# Replacements in a minibinder against a Pseudomonas short-chain dehydrogenase

The starting design is a 66-residue, three-helix minibinder, modelled against a largely helical surface of a Pseudomonas short-chain dehydrogenase (possibly just one domain of it). All structures and binding effects here are computed, not measured.

Target: MTQQYIPITGIDCLIPCLFIDKTAPLDVLHANGTARLLAVTQLLESLSRAEFKSADDTDLQHISNAAAILLRDSCDLLGVMGWRLQA

Starting binder: MSEENKKAIEEFEEAAEEEGVDSDEILKIFADLIANLPPQMLAALNPFLVKYYEKYKEVNRLIKKQ

Structure prediction before any mutation:
Amino acid sequence: MTQQYIPITGIDCLIPCLFIDKTAPLDVLHANGTARLLAVTQLLESLSRAEFKSADDTDLQHISNAAAILLRDSCDLLGVMGWRLQA
Amino acid sequence: MSEENKKAIEEFEEAAEEEGVDSDEILKIFADLIANLPPQMLAALNPFLVKYYEKYKEVNRLIKKQ
């Protein structure tokens, strides 16, 4: 039995609560994945202009964690697209 | 640019070259991004960037098969 929804990759999550709709149109899945990648790119470009040297290690860790969440979600969206295309 | 960033760019470009996508715009975006990351951010993000590219190539291959 195949679920309509697939859980996104979670961190320290015993019960999943965020899901991707596997029946969403391919262009919607692609757009959402691309938007998250672009958000990471733009965030990091903005931080590069703000001279990272004034950021401490804790700030860089927080920024990295936020970007990793977006990238992980983007990877999951592309993975659903791949699965749809192989079916 | 740190040695870690150079190595990550080389690995990314090597994988893309094997797939014949050395002129792909997303390759350029990723290479530029990797080159500008502080080493601790690169360590946290590079695995996801590589994974994204692998899935992107897979999706593109499957779309062309359609």
């Amino acid at each position: 039995m195949t679920q309509q929804y697939i859980p996104i990759t979670g961190i320290d999550c015993l019960i999943p609560c965020l899901f991707i709709d596997k029946t969403a149109p391919l262009d919607v899945l692609h757009a959402n994945g691309t938007a998250r990648l672009l958000a990471v790119t733009q965030l990091l470009e903005s931080l590069s202009r703000a001279e990272f040297k004034s950021a401490d290690d804790t700030d860089l860790q927080h920024i990295s964690n936020a970007a990793a969440i977006l990238l992980r979600d983007s990877c999951d969206l592309l993975g659903v697209m791949g699965w749809r295309l192989q079916a | 640019m740190s040695e870690e960033n150079k190595k990550a760019i080389e690995e990314f470009e090597e994988a893309a070259e094997e797939e014949g996508v050395d002129s792909d715009e997303i390759l350029k975006i990723f290479a530029d991004l990797i080159a500008n990351l502080p080493p601790q951010m690169l360590a946290a993000l590079n695995p996801f960037l590589v994974k994204y590219y692998e899935k992107y190539k897979e999706v593109n291959r499957l779309i062309k098969k359609q």

Binder helix 3 lies along the target from L60 to Q86, with M41, L45, F48 and Y52 among the side chains facing it. Helix 2 and the following loop cover target L37, T41, L44 and F52. This design is the first running best, and each variant is built on the running best and compared with it.

## 1. L37A

L37A is expected to hurt. Binder L37 sits in the loop after helix 2, against target L44, and with alanine the binder cannot be placed reliably. The smaller side chain probably leaves that greasy patch poorly covered.

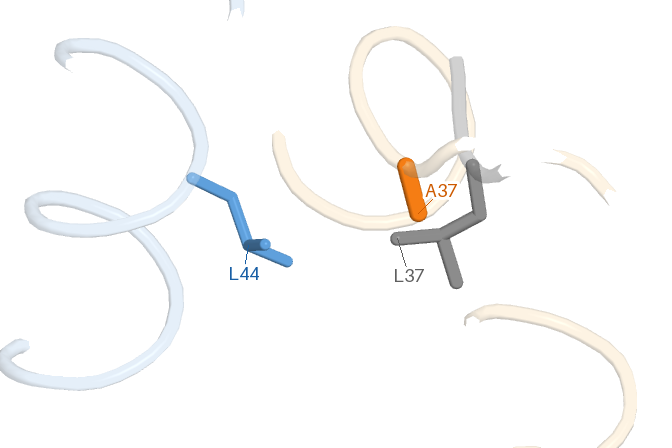
L37A beside target L44, with the old side chain in gray, the new one in orange and target residues in blue. Throughout, dashed lines are the polar contacts of just the one model drawn; the text goes by what most predictions agree on, which may be fewer bonds.

## 2. Y56R

By the model, Y56R is less likely to bind, and its placement is uncertain. Binder Y56, in helix 3, only grazes target L78, so contacts explain little. The ring may support the binder's own fold.

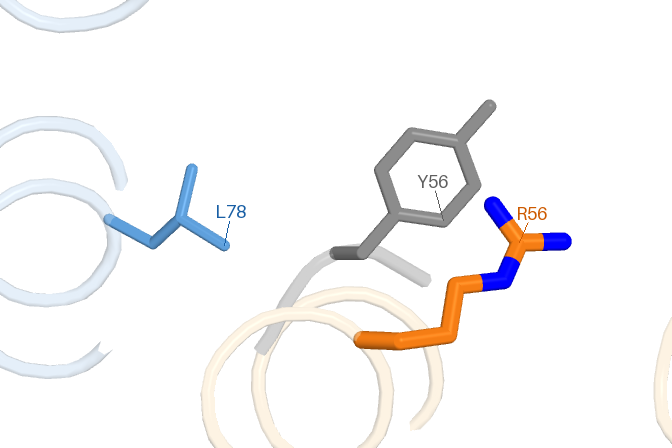
Y56R near target L78, with the variant laid onto the earlier design's pose.

## 3. K51E

K51E is expected to help a great deal and becomes the running best. Both lysine and glutamate rest against target C75 from helix 3. Target R72 is nearby, so reversing the charge plausibly improves the electrostatics, although no salt bridge appears. Elsewhere, binder F12 reaches target L26 and binder S23 hydrogen-bonds to target H30 and T34, while binder L49 leaves target L71.

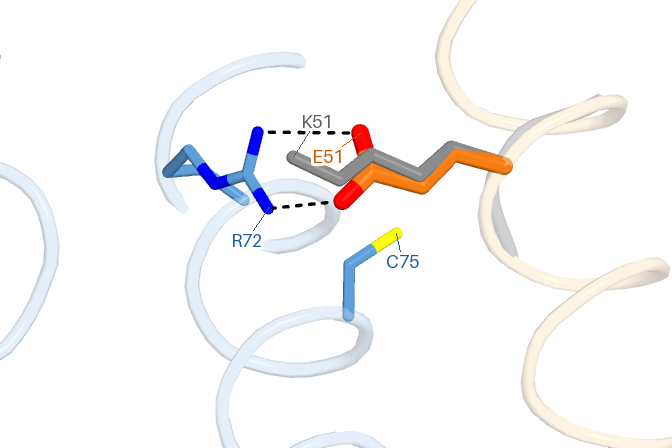
K51E with target R72 and C75.

## 4. A44Q/F48L

The model makes A44Q/F48L more likely to bind, so both helix 3 replacements are carried forward. Binder A44 hardly reaches target S64, whereas glutamine hydrogen-bonds to target Q61, S64 and N65 and leans on A68. Binder L48 keeps phenylalanine's contacts with target A68, L71 and R72. The recent binder F12 and S23 contacts disappear. An amide suits that polar patch, but neither replacement is tested alone.

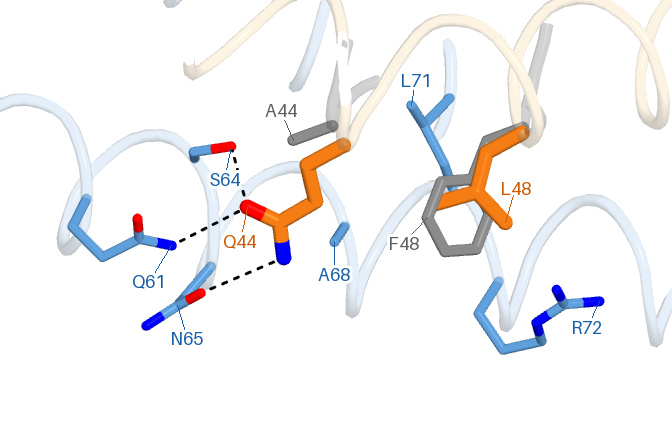
A44Q/F48L with target Q61, S64, N65, A68, L71 and R72.

## 5. I63L

I63L leaves predicted binding about the same and is not kept. Near the end of helix 3, either side chain touches target L85, suggesting that the branching matters little.

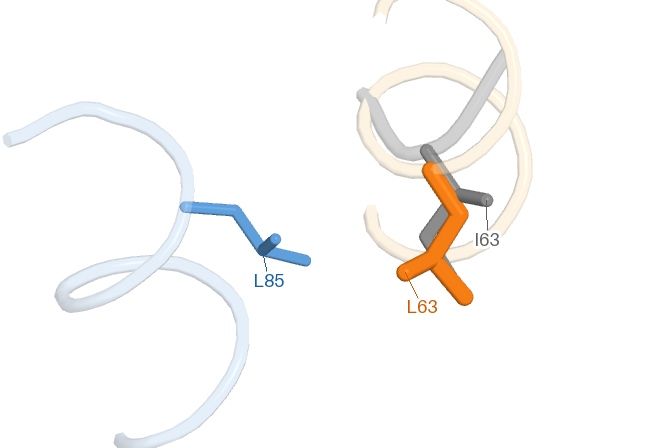
I63L beside target L85.

## 6. N36W/L48D/Y52I

This variant, N36W/L48D/Y52I, is expected to hurt badly, and no dependable complex emerges. Aspartate puts a charge where binder L48 meets target A68 and L71. Isoleucine removes the ring lying across target L37, S74, C75 and L78. Tryptophan adds bulk where binder N36 only brushes target S48 and F52. Any of these could contribute.

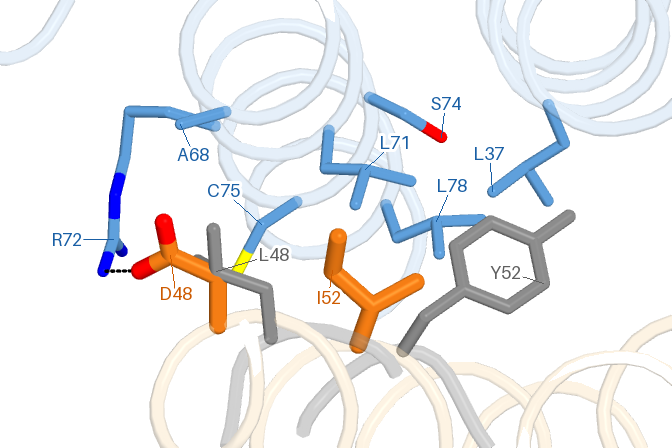
L48D and Y52I with target L37, A68, L71, R72, S74, C75 and L78.

## 7. F12L

With F12L, predicted binding is essentially unchanged, and the running best stays. Neither side chain at this helix 1 position holds a steady target contact in this design, which fits the outcome.

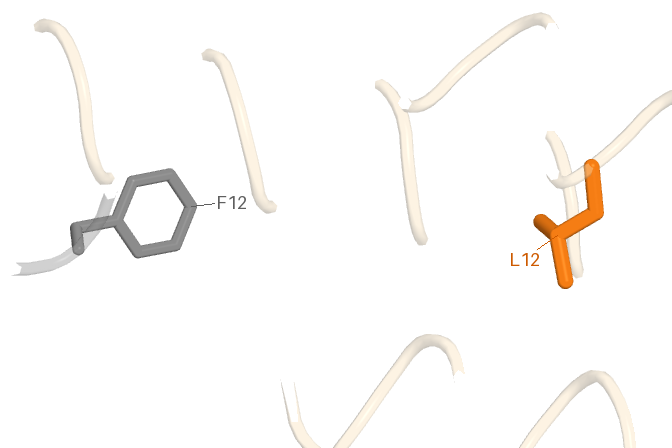
F12L, with the old binder laid onto the new pose and no target residue close enough to draw.

## 8. L49F/Y52R

L49F/Y52R is far less likely to bind, by the model, which finds no convincing placement. Phenylalanine enlarges a helix 3 side chain touching target L71, while arginine brings charge to the largely nonpolar site around target L37 and L78. This variant cannot separate the two effects.

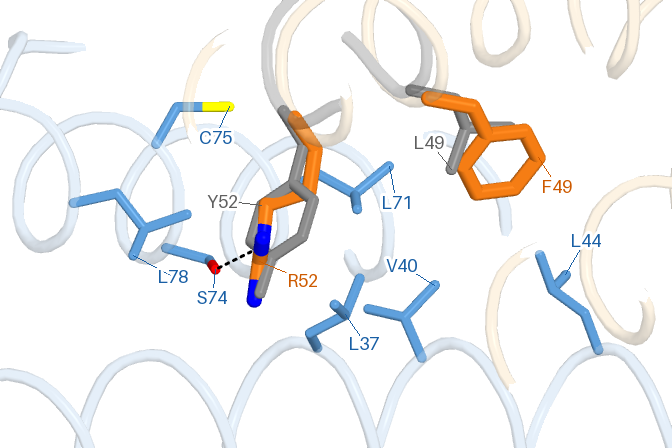
L49F/Y52R with target L37, V40, L44, L71, S74, C75 and L78.

## 9. N36G/L48Q/I63A

N36G/L48Q/I63A is expected to hurt severely, leaving the binder's position unresolved. Glycine may loosen the end of helix 2, glutamine puts a polar group by target L71, and alanine shortens the side chain meeting target L85. A second polar replacement at binder 48 hints that this site prefers hydrocarbon, though both come with other changes.

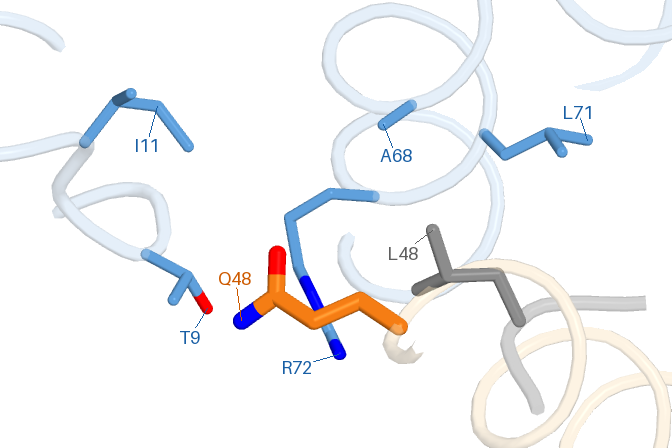
L48Q with target T9, I11, A68, L71 and R72, the variant laid onto the earlier design's pose.

## 10. F12M/Y52W

F12M/Y52W is about as likely to bind, by the model, and is not adopted. Binder M12 has no steady target contact. Tryptophan preserves tyrosine's contacts with target L37, S74, C75 and L78 and adds a hydrogen bond to S74. The site apparently accepts another large aromatic ring.

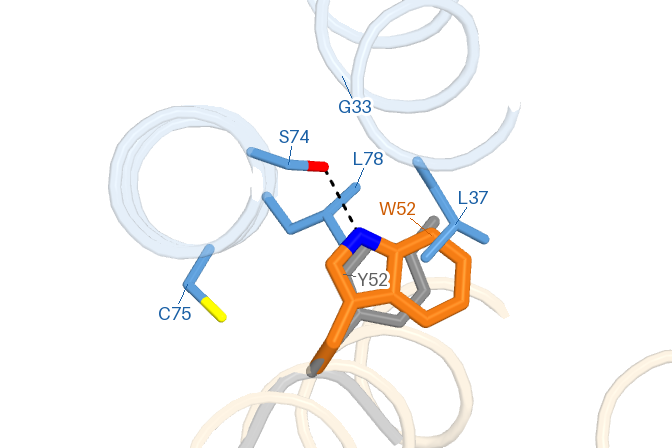
Y52W with target G33, L37, S74, C75 and L78.

## 11. L48A/Y52L/Q66E

For L48A/Y52L/Q66E, the predicted chance of binding drops sharply. Binder A48 retains target L71 but loses A68 and R72, and the terminal E66 lets go of target L85. Binder L52 touches the same residues as tyrosine, presumably less fully. Farther away, binder M41 loses target L60, and binder Q44 loses its hydrogen bond to target S64. Smaller central side chains may unsettle the whole helix.

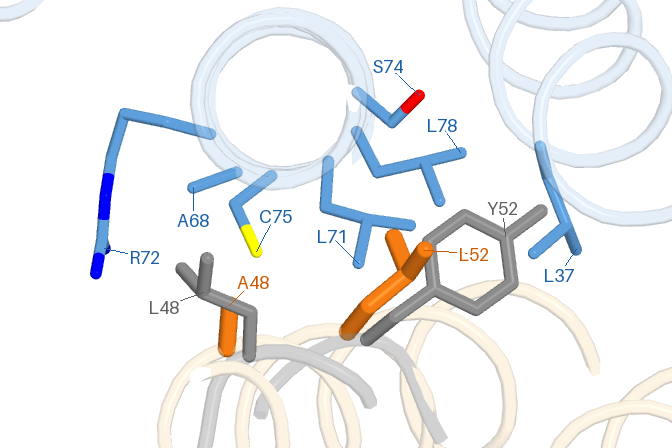
L48A and Y52L with target L37, A68, L71, R72, S74, C75 and L78.

## 12. I29T/L62E/I63V

The model rates I29T/L62E/I63V much less likely to bind and cannot seat it reliably. Threonine reduces the nonpolar surface offered to target T41, and valine shortens the side chain by target L85. Glutamate puts charge where binder L62 covers target G82, L85 and Q86. That looks costly, but it is not isolated.

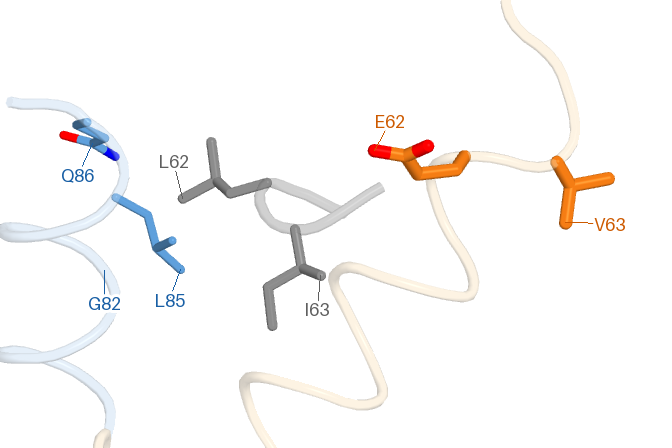
L62E and I63V with target G82, L85 and Q86, the variant laid onto the earlier design's pose.

## 13. L37M/Q44L/K55D

L37M/Q44L/K55D is expected to hurt. Binder M37 loses target F52 and only skims L44. Binder L44 still touches target S64 and A68 but cannot make glutamine's hydrogen bonds. Aspartate removes the positive charge of binder K55 near target R72, yet gives up contact with C75. Any electrostatic relief seems outweighed by the losses.

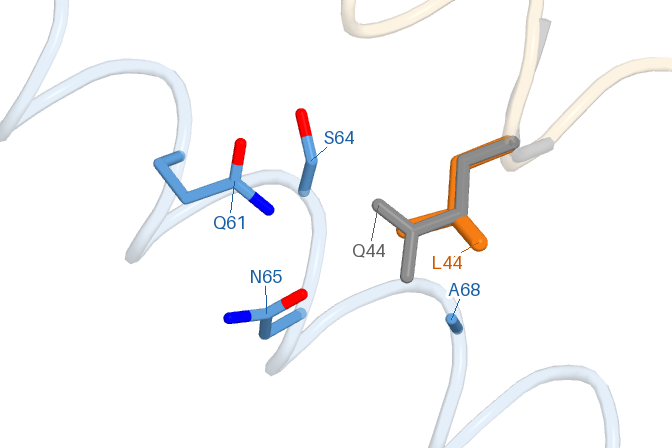
Q44L with target Q61, S64, N65 and A68.

## 14. I9V/I29R/L49F

I9V/I29R/L49F is more likely to bind, by the model, and becomes the running best. From helix 2, binder R29 keeps the contact with target T41 and adds a salt bridge to E45. Binder V9 barely reaches the target, and F49 has no steady contact with it. Helix 1 also engages: binder N5 hydrogen-bonds to the backbone of target L85, and F12 meets target L26 and D27. Binder I63, however, leaves target L85. The salt bridge is an appealing explanation, but the three replacements share the credit.

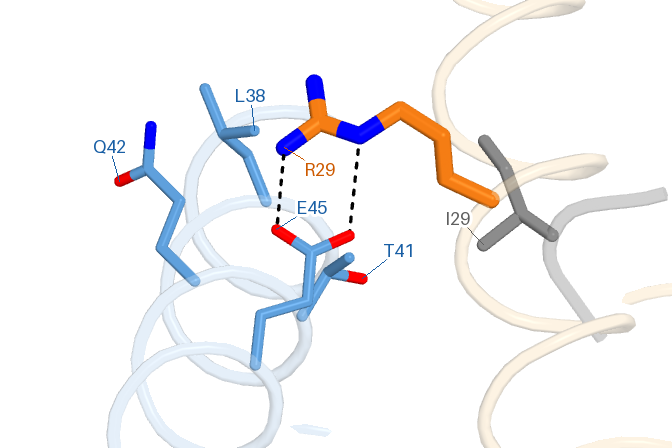
I29R with target L38, T41, Q42 and E45.

## 15. Y52R

On its own, Y52R is expected to hurt. Arginine retains tyrosine's neighbours and hydrogen-bonds to target S74 and the backbone of G33. Binder F49 now touches target V40 and L71, but helix 1 loses its contacts with target L26 and L85. Those hydrogen bonds probably do not repay trading a ring for a charge in such nonpolar surroundings.

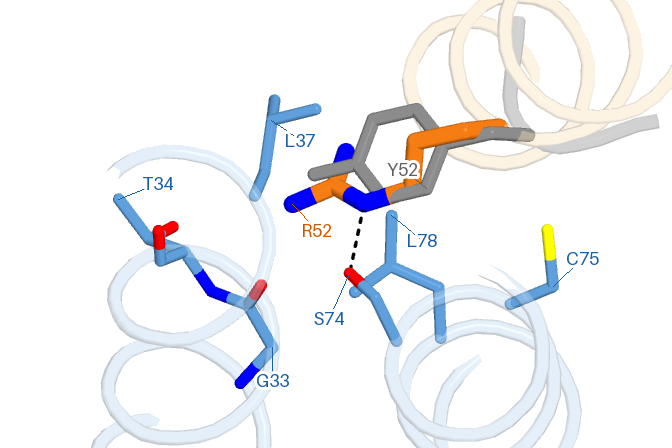
Y52R with target G33, T34, L37, S74, C75 and L78.

## 16. N5H/S23E

N5H/S23E makes binding less likely in the model. In helix 2, binder E23 hydrogen-bonds to target H30, which serine hardly touches. Binder H5, however, loses the hydrogen bond to the backbone of target L85, and binder F12 and A15 come away from target D27. Weaker helix 1 engagement may outweigh the new bond.

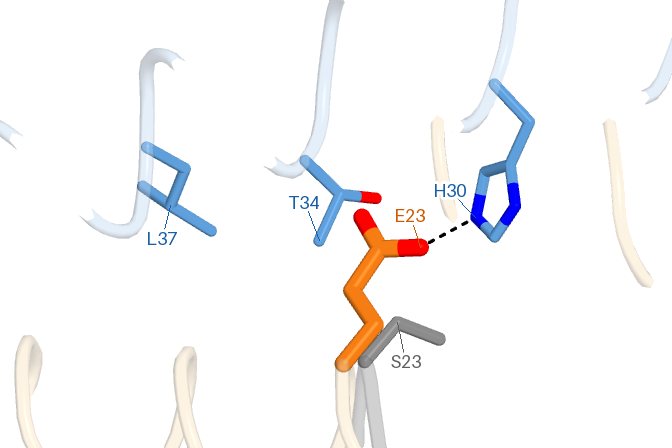
S23E with target H30, T34 and L37.

## What this target wants from a binder

The best design overall is variant 14, carrying I9V/I29R/A44Q/F48L/L49F/K51E. It is far more likely to bind than the start, by the model, and its interface is predicted with confidence.

Final binder: MSEENKKAVEEFEEAAEEEGVDSDEILKRFADLIANLPPQMLAQLNPLFVEYYEKYKEVNRLIKKQ

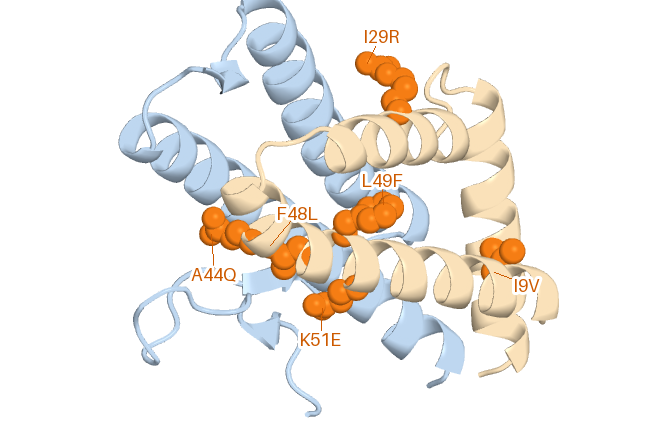
The final complex, with the target in pale blue, the binder in pale orange and side chains that differ from the start as orange spheres.

The predictions favor a hydrophobic face along binder helix 3, with L48 against target A68 and L71, tyrosine or tryptophan at binder 52 over target L37 and L78, and L62 by target L85. Binder M41, L45 and V59 complete that face but are never varied. In the loop, binder L37 is preferred for covering target L44.

Around this core, they favor polar groups matched to their neighbours. Binder E51 near target R72 has the clearest support. Binder Q44 at the target Q61/S64/N65 patch and binder R29 opposite target E45 also fit, though each arrives with other replacements.

The predictions argue against alanine at binder 37 and arginine at 52 or 56. Less directly, they disfavor small or polar side chains at binder 48, aliphatic ones at 52 and charge at 62. An extra hydrogen bond is no guarantee of better predicted binding, especially when contacts elsewhere are lost.